# Editing a minibinder against a Paenibacillus family 18 glycosyl hydrolase

The starting design is a 64-residue minibinder that lays its first strand alongside a strand of the target, a glycosyl hydrolase family 18 protein from Paenibacillus. All structures and binding outcomes described here are computed, not measured.

Target sequence: MMTYDEHGVWSDPGPVASNPWIEASLHFAITYVPSEKVLMGLPAYGNDWNLSDPANKSNRFIEWKDMPKLIASTQATPMRDAVTGSMYFNYTDTDGAKHVVWYEDEASIKQKTQYTKTYWLAGVSVYAMGMEDQRFWEAVSAGLK

Starting binder: GIKHINHIAYIRGTWAVLVEYEDEDGNVDYVIVPAVLDSDGTLRFTVYDRDEKEYKKFTHKLFN

Predicted starting complex, target first:
């Protein structure tokens, strides 16, 4: 089950995969497929929207391993959205353009991984190899326990 | 040939990767390949290269 890309660089800003959207997607999938044959999709990335670009052509994909560097360089203050469970922050770039970033952190990846137990799923499928790091896999491991 | 190796799956205690092949015409084929996580934290797997007609070994570090 590809439970990510609810929002992306092609869309309006929002989480890669909100908890309500994941839950609805899993409920639908297990109606048609035995839950033990379904994999929980986990995104090792976030998206950065340039809100000052009216053409919507400057949005970018941010790999998990690069997200801490972006937060540090922009001196942003990440917030957890209580409804979606996902992280976001705003920043102003060096050209004065306004951005919003939505991403997943260790806590949300752990929590999303716990859906495998809640819905009796077969396991996880991570997109993508090379975007993630040890912190990601530690979060996954913690969620599988 | 081999275009992408992008998904890592953990399925009931076993590891696998998803291999994307693309031919000259742009047709895409997906194959699930078993993988082994070694005690040093390295994921190891072997993928058939359809262009070179040989198996190639890959590694990817999950834990240091």
């Amino acid at each position: 089950m590809m439970t990510y890309d609810e929002h992306g660089v092609w869309s309006d800003p929002g989480p890669v995969a909100s908890n309500p959207w994941i839950e609805a997607s899993l409920h639908f999938a297990i109606t048609y497929v035995p839950s033990e044959k379904v994999l929980m999709g986990l995104p090792a990335y976030g998206n950065d929207w340039n809100l000052s670009d009216p053409a919507n052509k400057s949005n970018r994909f941010i790999e998990w391993k690069d997200m801490p560097k972006l937060i540090a360089s922009t001196q942003a203050t990440p917030m957890r959205d209580a409804v979606t469970g996902s992280m976001y922050f705003n920043y102003t770039d060096t050209d004065g353009a306004k951005h919003v970033v939505w991403y997943e952190d260790e806590a949300s990846i752990k929590q999303k991984t716990q859906y495998t137990k809640t819905y009796w799923l077969a396991g996880v499928s991570v997109y993508a190899m090379g975007m993630e790091d040890q912190r990601f896999w530690e979060a996954v491991s913690a969620g599988l326990k | 040939g081999i275009k992408h190796i992008n998904h890592i799956a953990y399925i009931r205690g076993t590891w696998a990767v998803l291999v994307e092949y693309e031919d000259e015409d742009g047709n895409v084929d997906y194959v699930i390949v078993p993988a082994v996580l070694d005690s040093d934290g390295t994921l190891r797997f072997t993928v058939y290269d359809r262009d070179e007609k040989e198996y190639k070994k890959f590694t990817h570090k999950l834990f240091n």

The binder's Asn6, Ile8, Tyr10 and Arg12 form backbone hydrogen bonds with the target's Met129, Val126, Val124 and Ala122, respectively. Binder residues Ile5, Ile8, Val17, Phe45 and His60 surround the target's Met129, while Ile8, Trp15, Leu62 and Phe63 meet Trp137 on a target helix. Each mutant is made from, and compared with, the best design so far, called the incumbent.

## 1. I5L and H60Y

The mutant carries I5L and H60Y; predicted binding is greatly diminished. In the binder's first strand, Leu5 only grazes the target's Met129, which Ile5 pressed against. Tyr60 keeps the histidine's contacts with target Met129 and Glu132 and adds Gly130, but binder Asn64 loses a hydrogen bond to target Gln134. Looser packing may outweigh the additions, though neither edit is isolated.

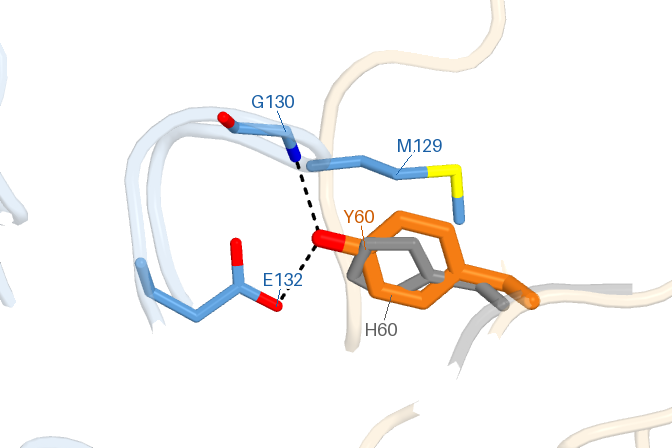
H60Y beside Met129, Gly130 and Glu132, with the old side chain gray, the new one orange and target residues blue. Only one of the repeated predictions is pictured each time, with dashes for its possible hydrogen bonds; only those that persist from model to model count as bonds in the text.

## 2. H7T and L62F

Consider H7T with L62F, a pair predicted to hurt binding. Binder His7 hydrogen-bonds to target Tyr4 and rests against Tyr127; the shorter threonine does little more than brush the target strand. In the binder's terminal loop, Phe62 still meets target Trp137, but neighboring Phe63 loses that contact. Either change could be responsible.

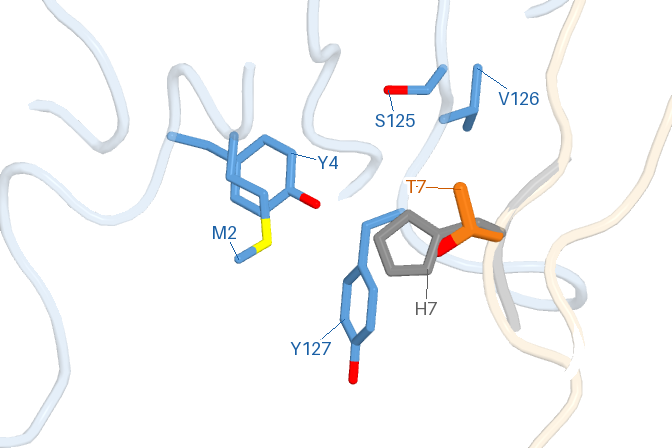
H7T near target Met2, Tyr4 and Ser125 to Tyr127.

## 3. R44K

The predicted verdict on R44K is essentially unchanged binding. This position in the binder's fifth strand makes no lasting target contact with either side chain, and the positive charge is conserved.

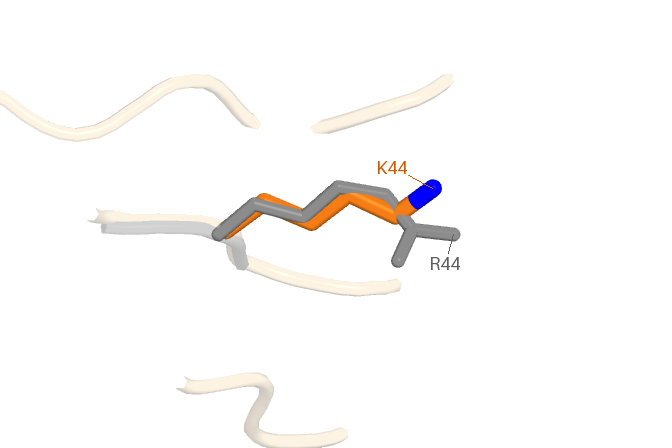
R44K, with no target residue close enough to draw.

## 4. N6D and A9P

After N6D and A9P, the binder is expected to bind far more loosely. Binder Asn6 lay against target Tyr127 and paired with the Met129 backbone, while Ala9 skimmed target Leu39, Val124 and Ser125. The mutant cannot be placed reliably, so its contacts are unknown. Proline lacks an amide hydrogen and plausibly disrupts the pairing strand, but the new charge may also contribute.

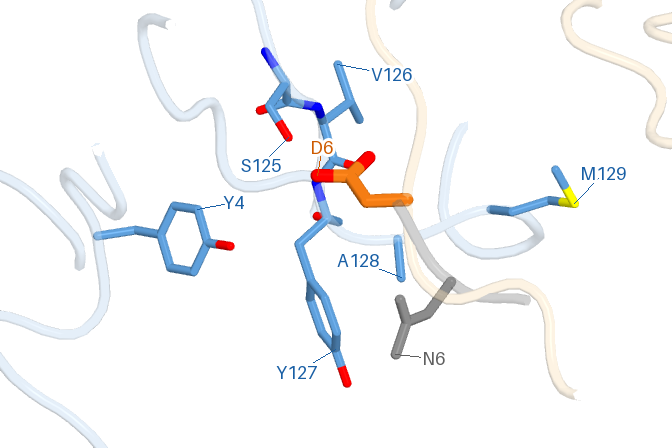
N6D laid onto the earlier design's pose, near target Tyr4 and Ser125 to Met129.

## 5. F63K

Variant F63K is predicted to lower affinity. The binder's Phe63 covers target Trp137 and Glu138, whereas lysine lies against Gln134 instead, and binder Asn64 loses a hydrogen bond there. A flexible, charged chain is probably a poor substitute for a ring beside tryptophan.

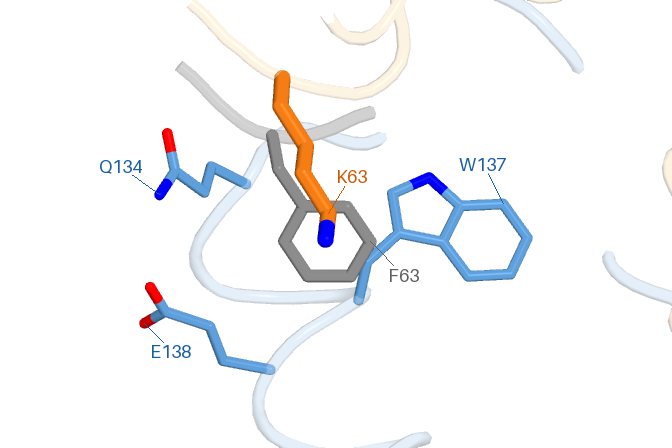
F63K with target Gln134, Trp137 and Glu138.

## 6. E52D

For E52D, the computed verdict is neutral. Neither acid engages the target from this binder loop, so shortening the side chain has little to disturb.

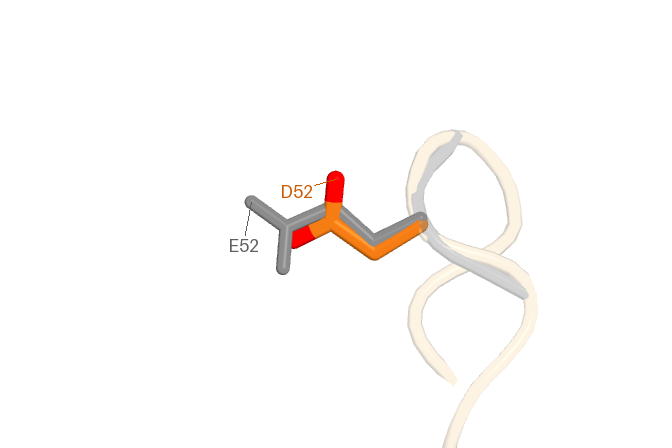
E52D, with no target residue in drawing range.

## 7. N6T

The mutant carries N6T; predicted binding is enhanced. Binder Thr6 retains asparagine's contact with target Tyr127 and its backbone bond to Met129, and adjacent His7 now also leans on target Val126. Threonine branches at its beta carbon and favors extended backbones, which may steady the strand. This mutant becomes the incumbent.

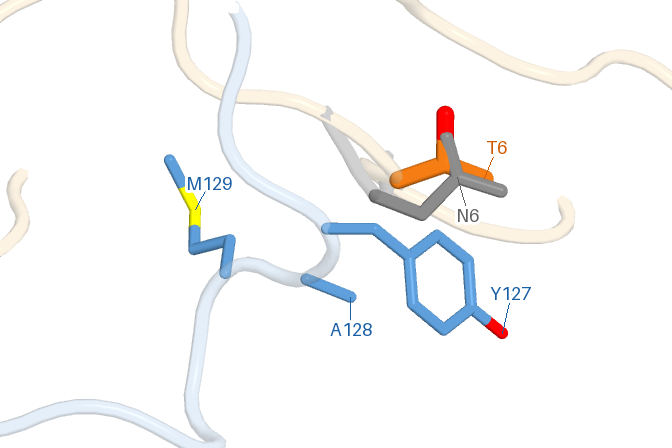
N6T beside target Tyr127, Ala128 and Met129.

## 8. H7I

Take H7I, which is predicted to hurt binding. Isoleucine cannot make the binder histidine's hydrogen bond to target Tyr4, and it only skims Val126 and Tyr127. As with threonine earlier, a side chain in this orientation seems to lack the reach of the histidine ring.

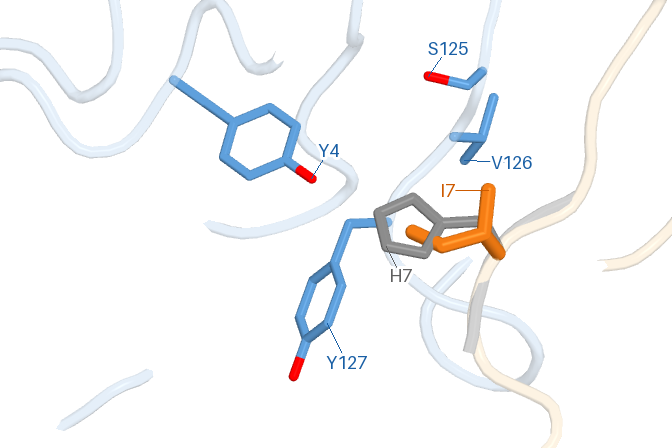
H7I near target Tyr4 and Ser125 to Tyr127.

## 9. I11V

The modelled verdict on I11V is much the same binding. In the loop after the binder's first strand, valine touches target Leu39 just as isoleucine does, so the extra carbon appears dispensable. The incumbent keeps Ile11.

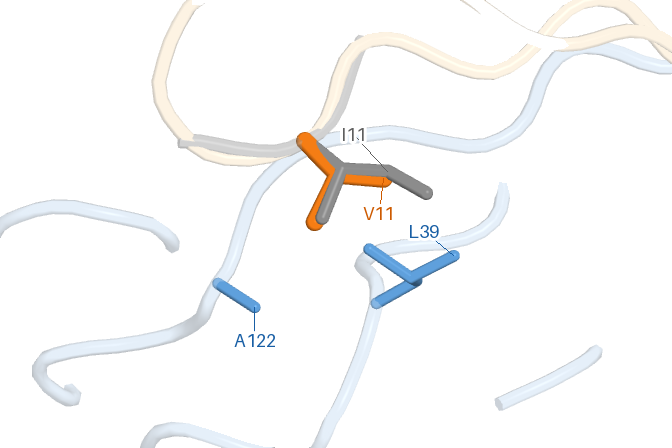
I11V with target Leu39 and Ala122.

## 10. L62F

After L62F, the binder is expected to bind more loosely. Phe62 keeps leucine's contact with target Trp137 and adds a backbone bond to Gln134. However, binder Phe63 leaves target Trp137 and Glu138 for Gln134, and binder Asn64 loses its backbone bond to that glutamine. The larger residue apparently rearranges the tail at its neighbors' expense.

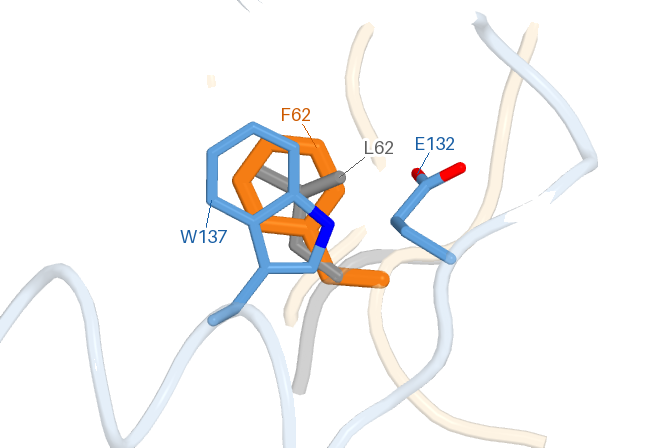
L62F near target Glu132 and Trp137.

## 11. F45L and F63Y

The variant with F45L and F63Y is predicted to lower affinity. From the binder's fifth strand, Phe45 reaches target Met129, but the smaller leucine does not. Binder Tyr63 exchanges target Trp137 and Glu138 for Gln134. Both hydrophobic patches lose cover, and this mutant alone cannot say which matters more.

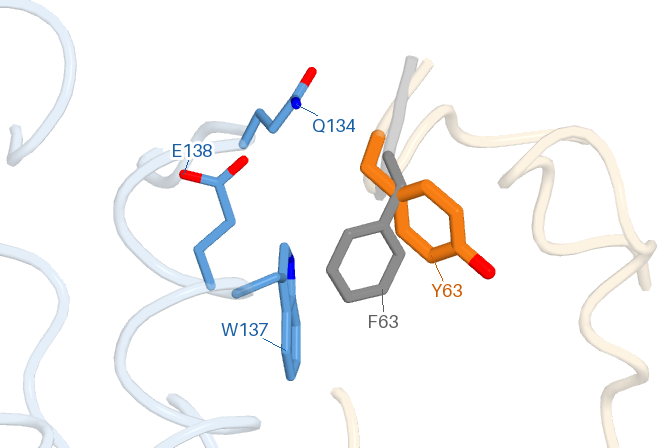
F63Y, from the double mutant, with target Gln134, Trp137 and Glu138.

## 12. F63Y

For F63Y alone, the computed verdict is neutral. Binder Tyr63 lets go of target Glu138 but stays on Trp137 and also meets Gln134. Binder Asn64 loses a hydrogen bond to Gln134 without evident cost. The comparison implicates F45L in the previous loss, alone or in concert with the tyrosine. The incumbent retains Phe63.

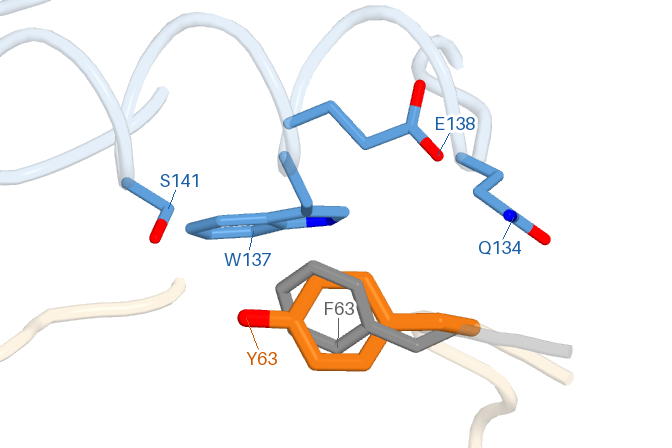
F63Y with target Gln134, Trp137, Glu138 and Ser141.

## 13. H7I and I11T

The mutant carries H7I and I11T; predicted binding is enhanced. The binder's first strand slides along the target by one residue. Ile7 gives up the histidine's partners, including target Tyr4, and takes over from binder Ile8, pairing with the Val126 backbone and nestling against Met129 and Trp137. Binder Ile5 replaces Thr6 as the backbone partner of target Met129, and binder His4 now hydrogen-bonds to target Tyr127.

At the far end, binder residue 11 leaves target Leu39, and the threonine bonds to the Ala122 backbone through both its main chain and its hydroxyl. Because H7I alone was unfavorable, Thr11 may secure the register in which isoleucine is useful, although I11T is not tested alone. Both edits join N6T in the new incumbent.

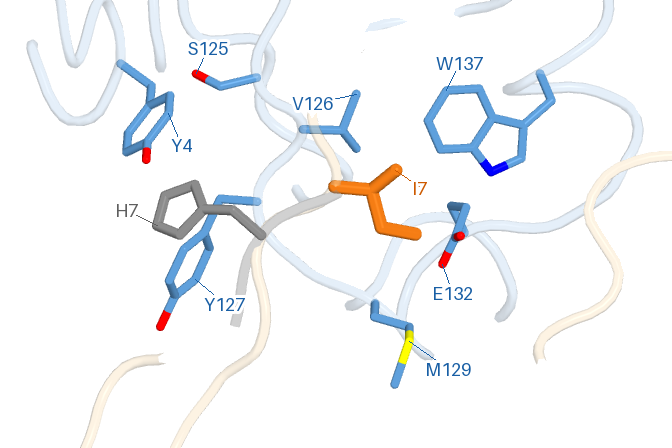
H7I with target Tyr4, Ser125 to Tyr127, Met129, Glu132 and Trp137.

## 14. T6N

Consider T6N, which is predicted to leave binding about the same. In the new register, binder Thr6 sits against target Ser125 and Val126. Asparagine hydrogen-bonds to target Tyr4 and Ser125 and touches Val126 and Tyr127. These added bonds bring no clear gain, perhaps because they replace bonds to water. Thr6 stays.

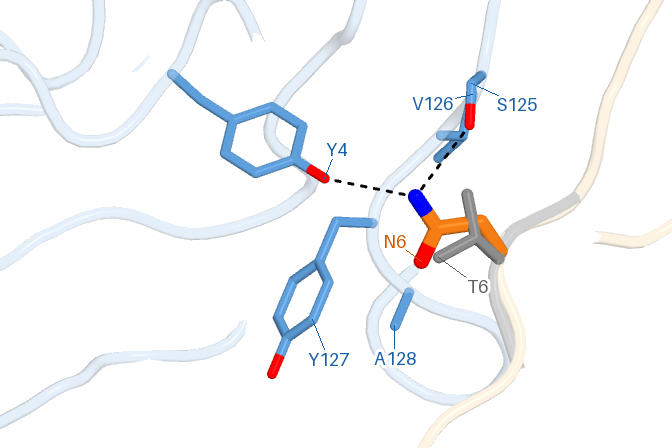
T6N near target Tyr4 and Ser125 to Ala128.

## 15. F58Y and L62F

The predicted verdict on F58Y with L62F is sharply reduced binding. In the binder's sixth strand, Tyr58 loses phenylalanine's faint contact with target Met129, and His60 no longer nestles against target Glu132. Binder Phe62 again draws Phe63 away from target Trp137 and Glu138. That repeats a familiar defect, but the share due to F58Y is unresolved.

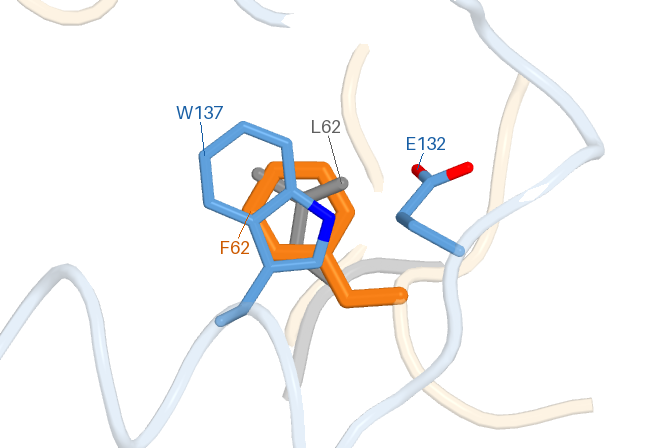
L62F, from the double mutant, near target Glu132 and Trp137.

## 16. I7T

After I7T, the binder is expected to bind far more loosely. Residue 7 abandons target Val126, Met129 and Trp137 for Ser125, and the strand slips back: binder Thr6 and Ile8 resume their old backbone pairings, while His4 releases target Tyr127. Threonine is probably too small and polar for the hydrophobic site, so Ile8 reclaims it.

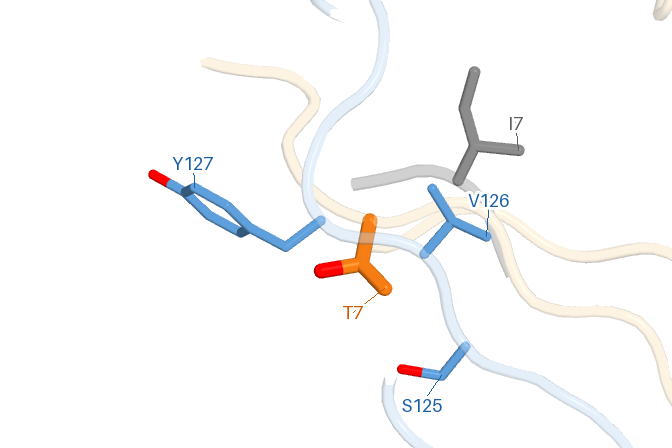
I7T near target Ser125 to Tyr127, with the old binder laid onto the new pose.

## 17. I8M and W15A

The variant with I8M and W15A is predicted to lower affinity greatly. Binder Met8 keeps isoleucine's contact with target Leu39 but loses Ser125. In the binder's second strand, alanine cannot reach target Trp137 as Trp15 does. Removing the large ring is a plausible cause, though the edits are not separated.

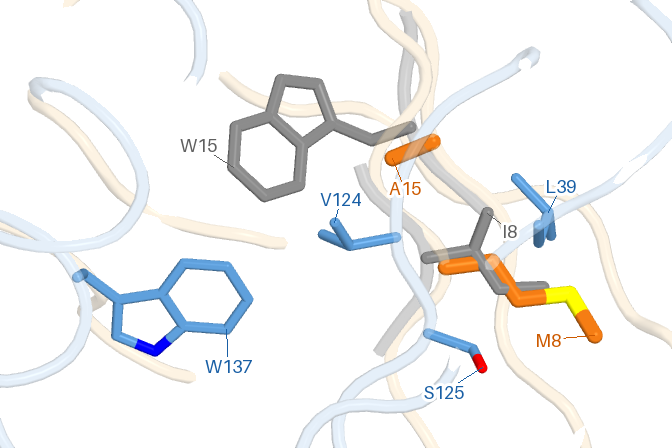
I8M and W15A with target Leu39, Val124, Ser125 and Trp137.

## 18. I8Q and E20D

For I8Q with E20D, the computed verdict is neutral. Binder Gln8 keeps target Leu39 and loses Ser125, as methionine did, while Asp20 in the second strand gives up a marginal contact with target Tyr127. Position 8 thus appears tolerant in this register, which strengthens the suspicion against W15A. Neither edit is carried forward.

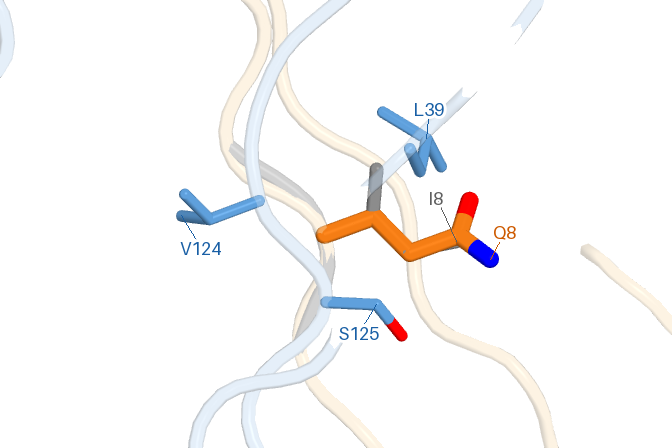
I8Q with target Leu39, Val124 and Ser125.

## What the target wants

The best design is mutant 13, carrying N6T, H7I and I11T. It has a confidently modelled interface and is predicted to bind far better than the start.

Final binder: GIKHITIIAYTRGTWAVLVEYEDEDGNVDYVIVPAVLDSDGTLRFTVYDRDEKEYKKFTHKLFN

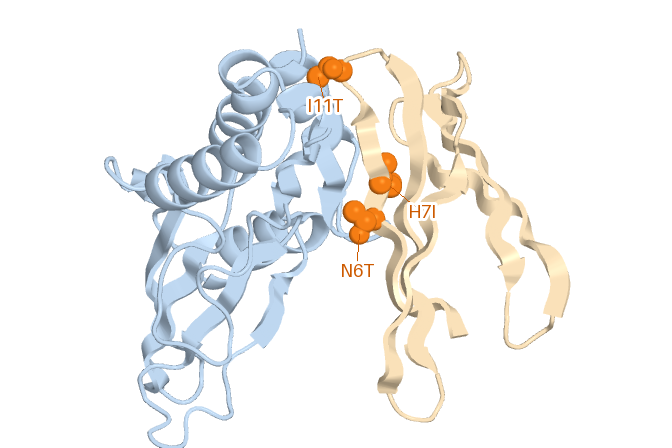
The final complex, with the target pale blue, the binder pale orange and side chains that differ from the start as orange spheres.

The predictions favor a binder strand whose residues 5, 7, 9 and 11 pair with the backbone of target Met129, Val126, Val124 and Ala122. Binder position 7 needs a hydrophobic side chain such as isoleucine between target Met129 and Trp137, accompanied by a threonine at 11 that bonds to Ala122. In this register, binder His4 engages target Tyr127, position 6 accepts threonine or asparagine, and position 8 appears to tolerate glutamine.

Around the strand, the predictions favor keeping binder Ile5, Phe45 and His60 against target Met129, with the histidine also bonding to Glu132. Target Trp137 is best served by binder Trp15, Leu62 and an aromatic ring at 63. They disfavor threonine at 7, phenylalanine at 62 and lysine at 63. On the weaker evidence of paired edits, they also discourage proline in the pairing strand and smaller side chains at 15 or 45.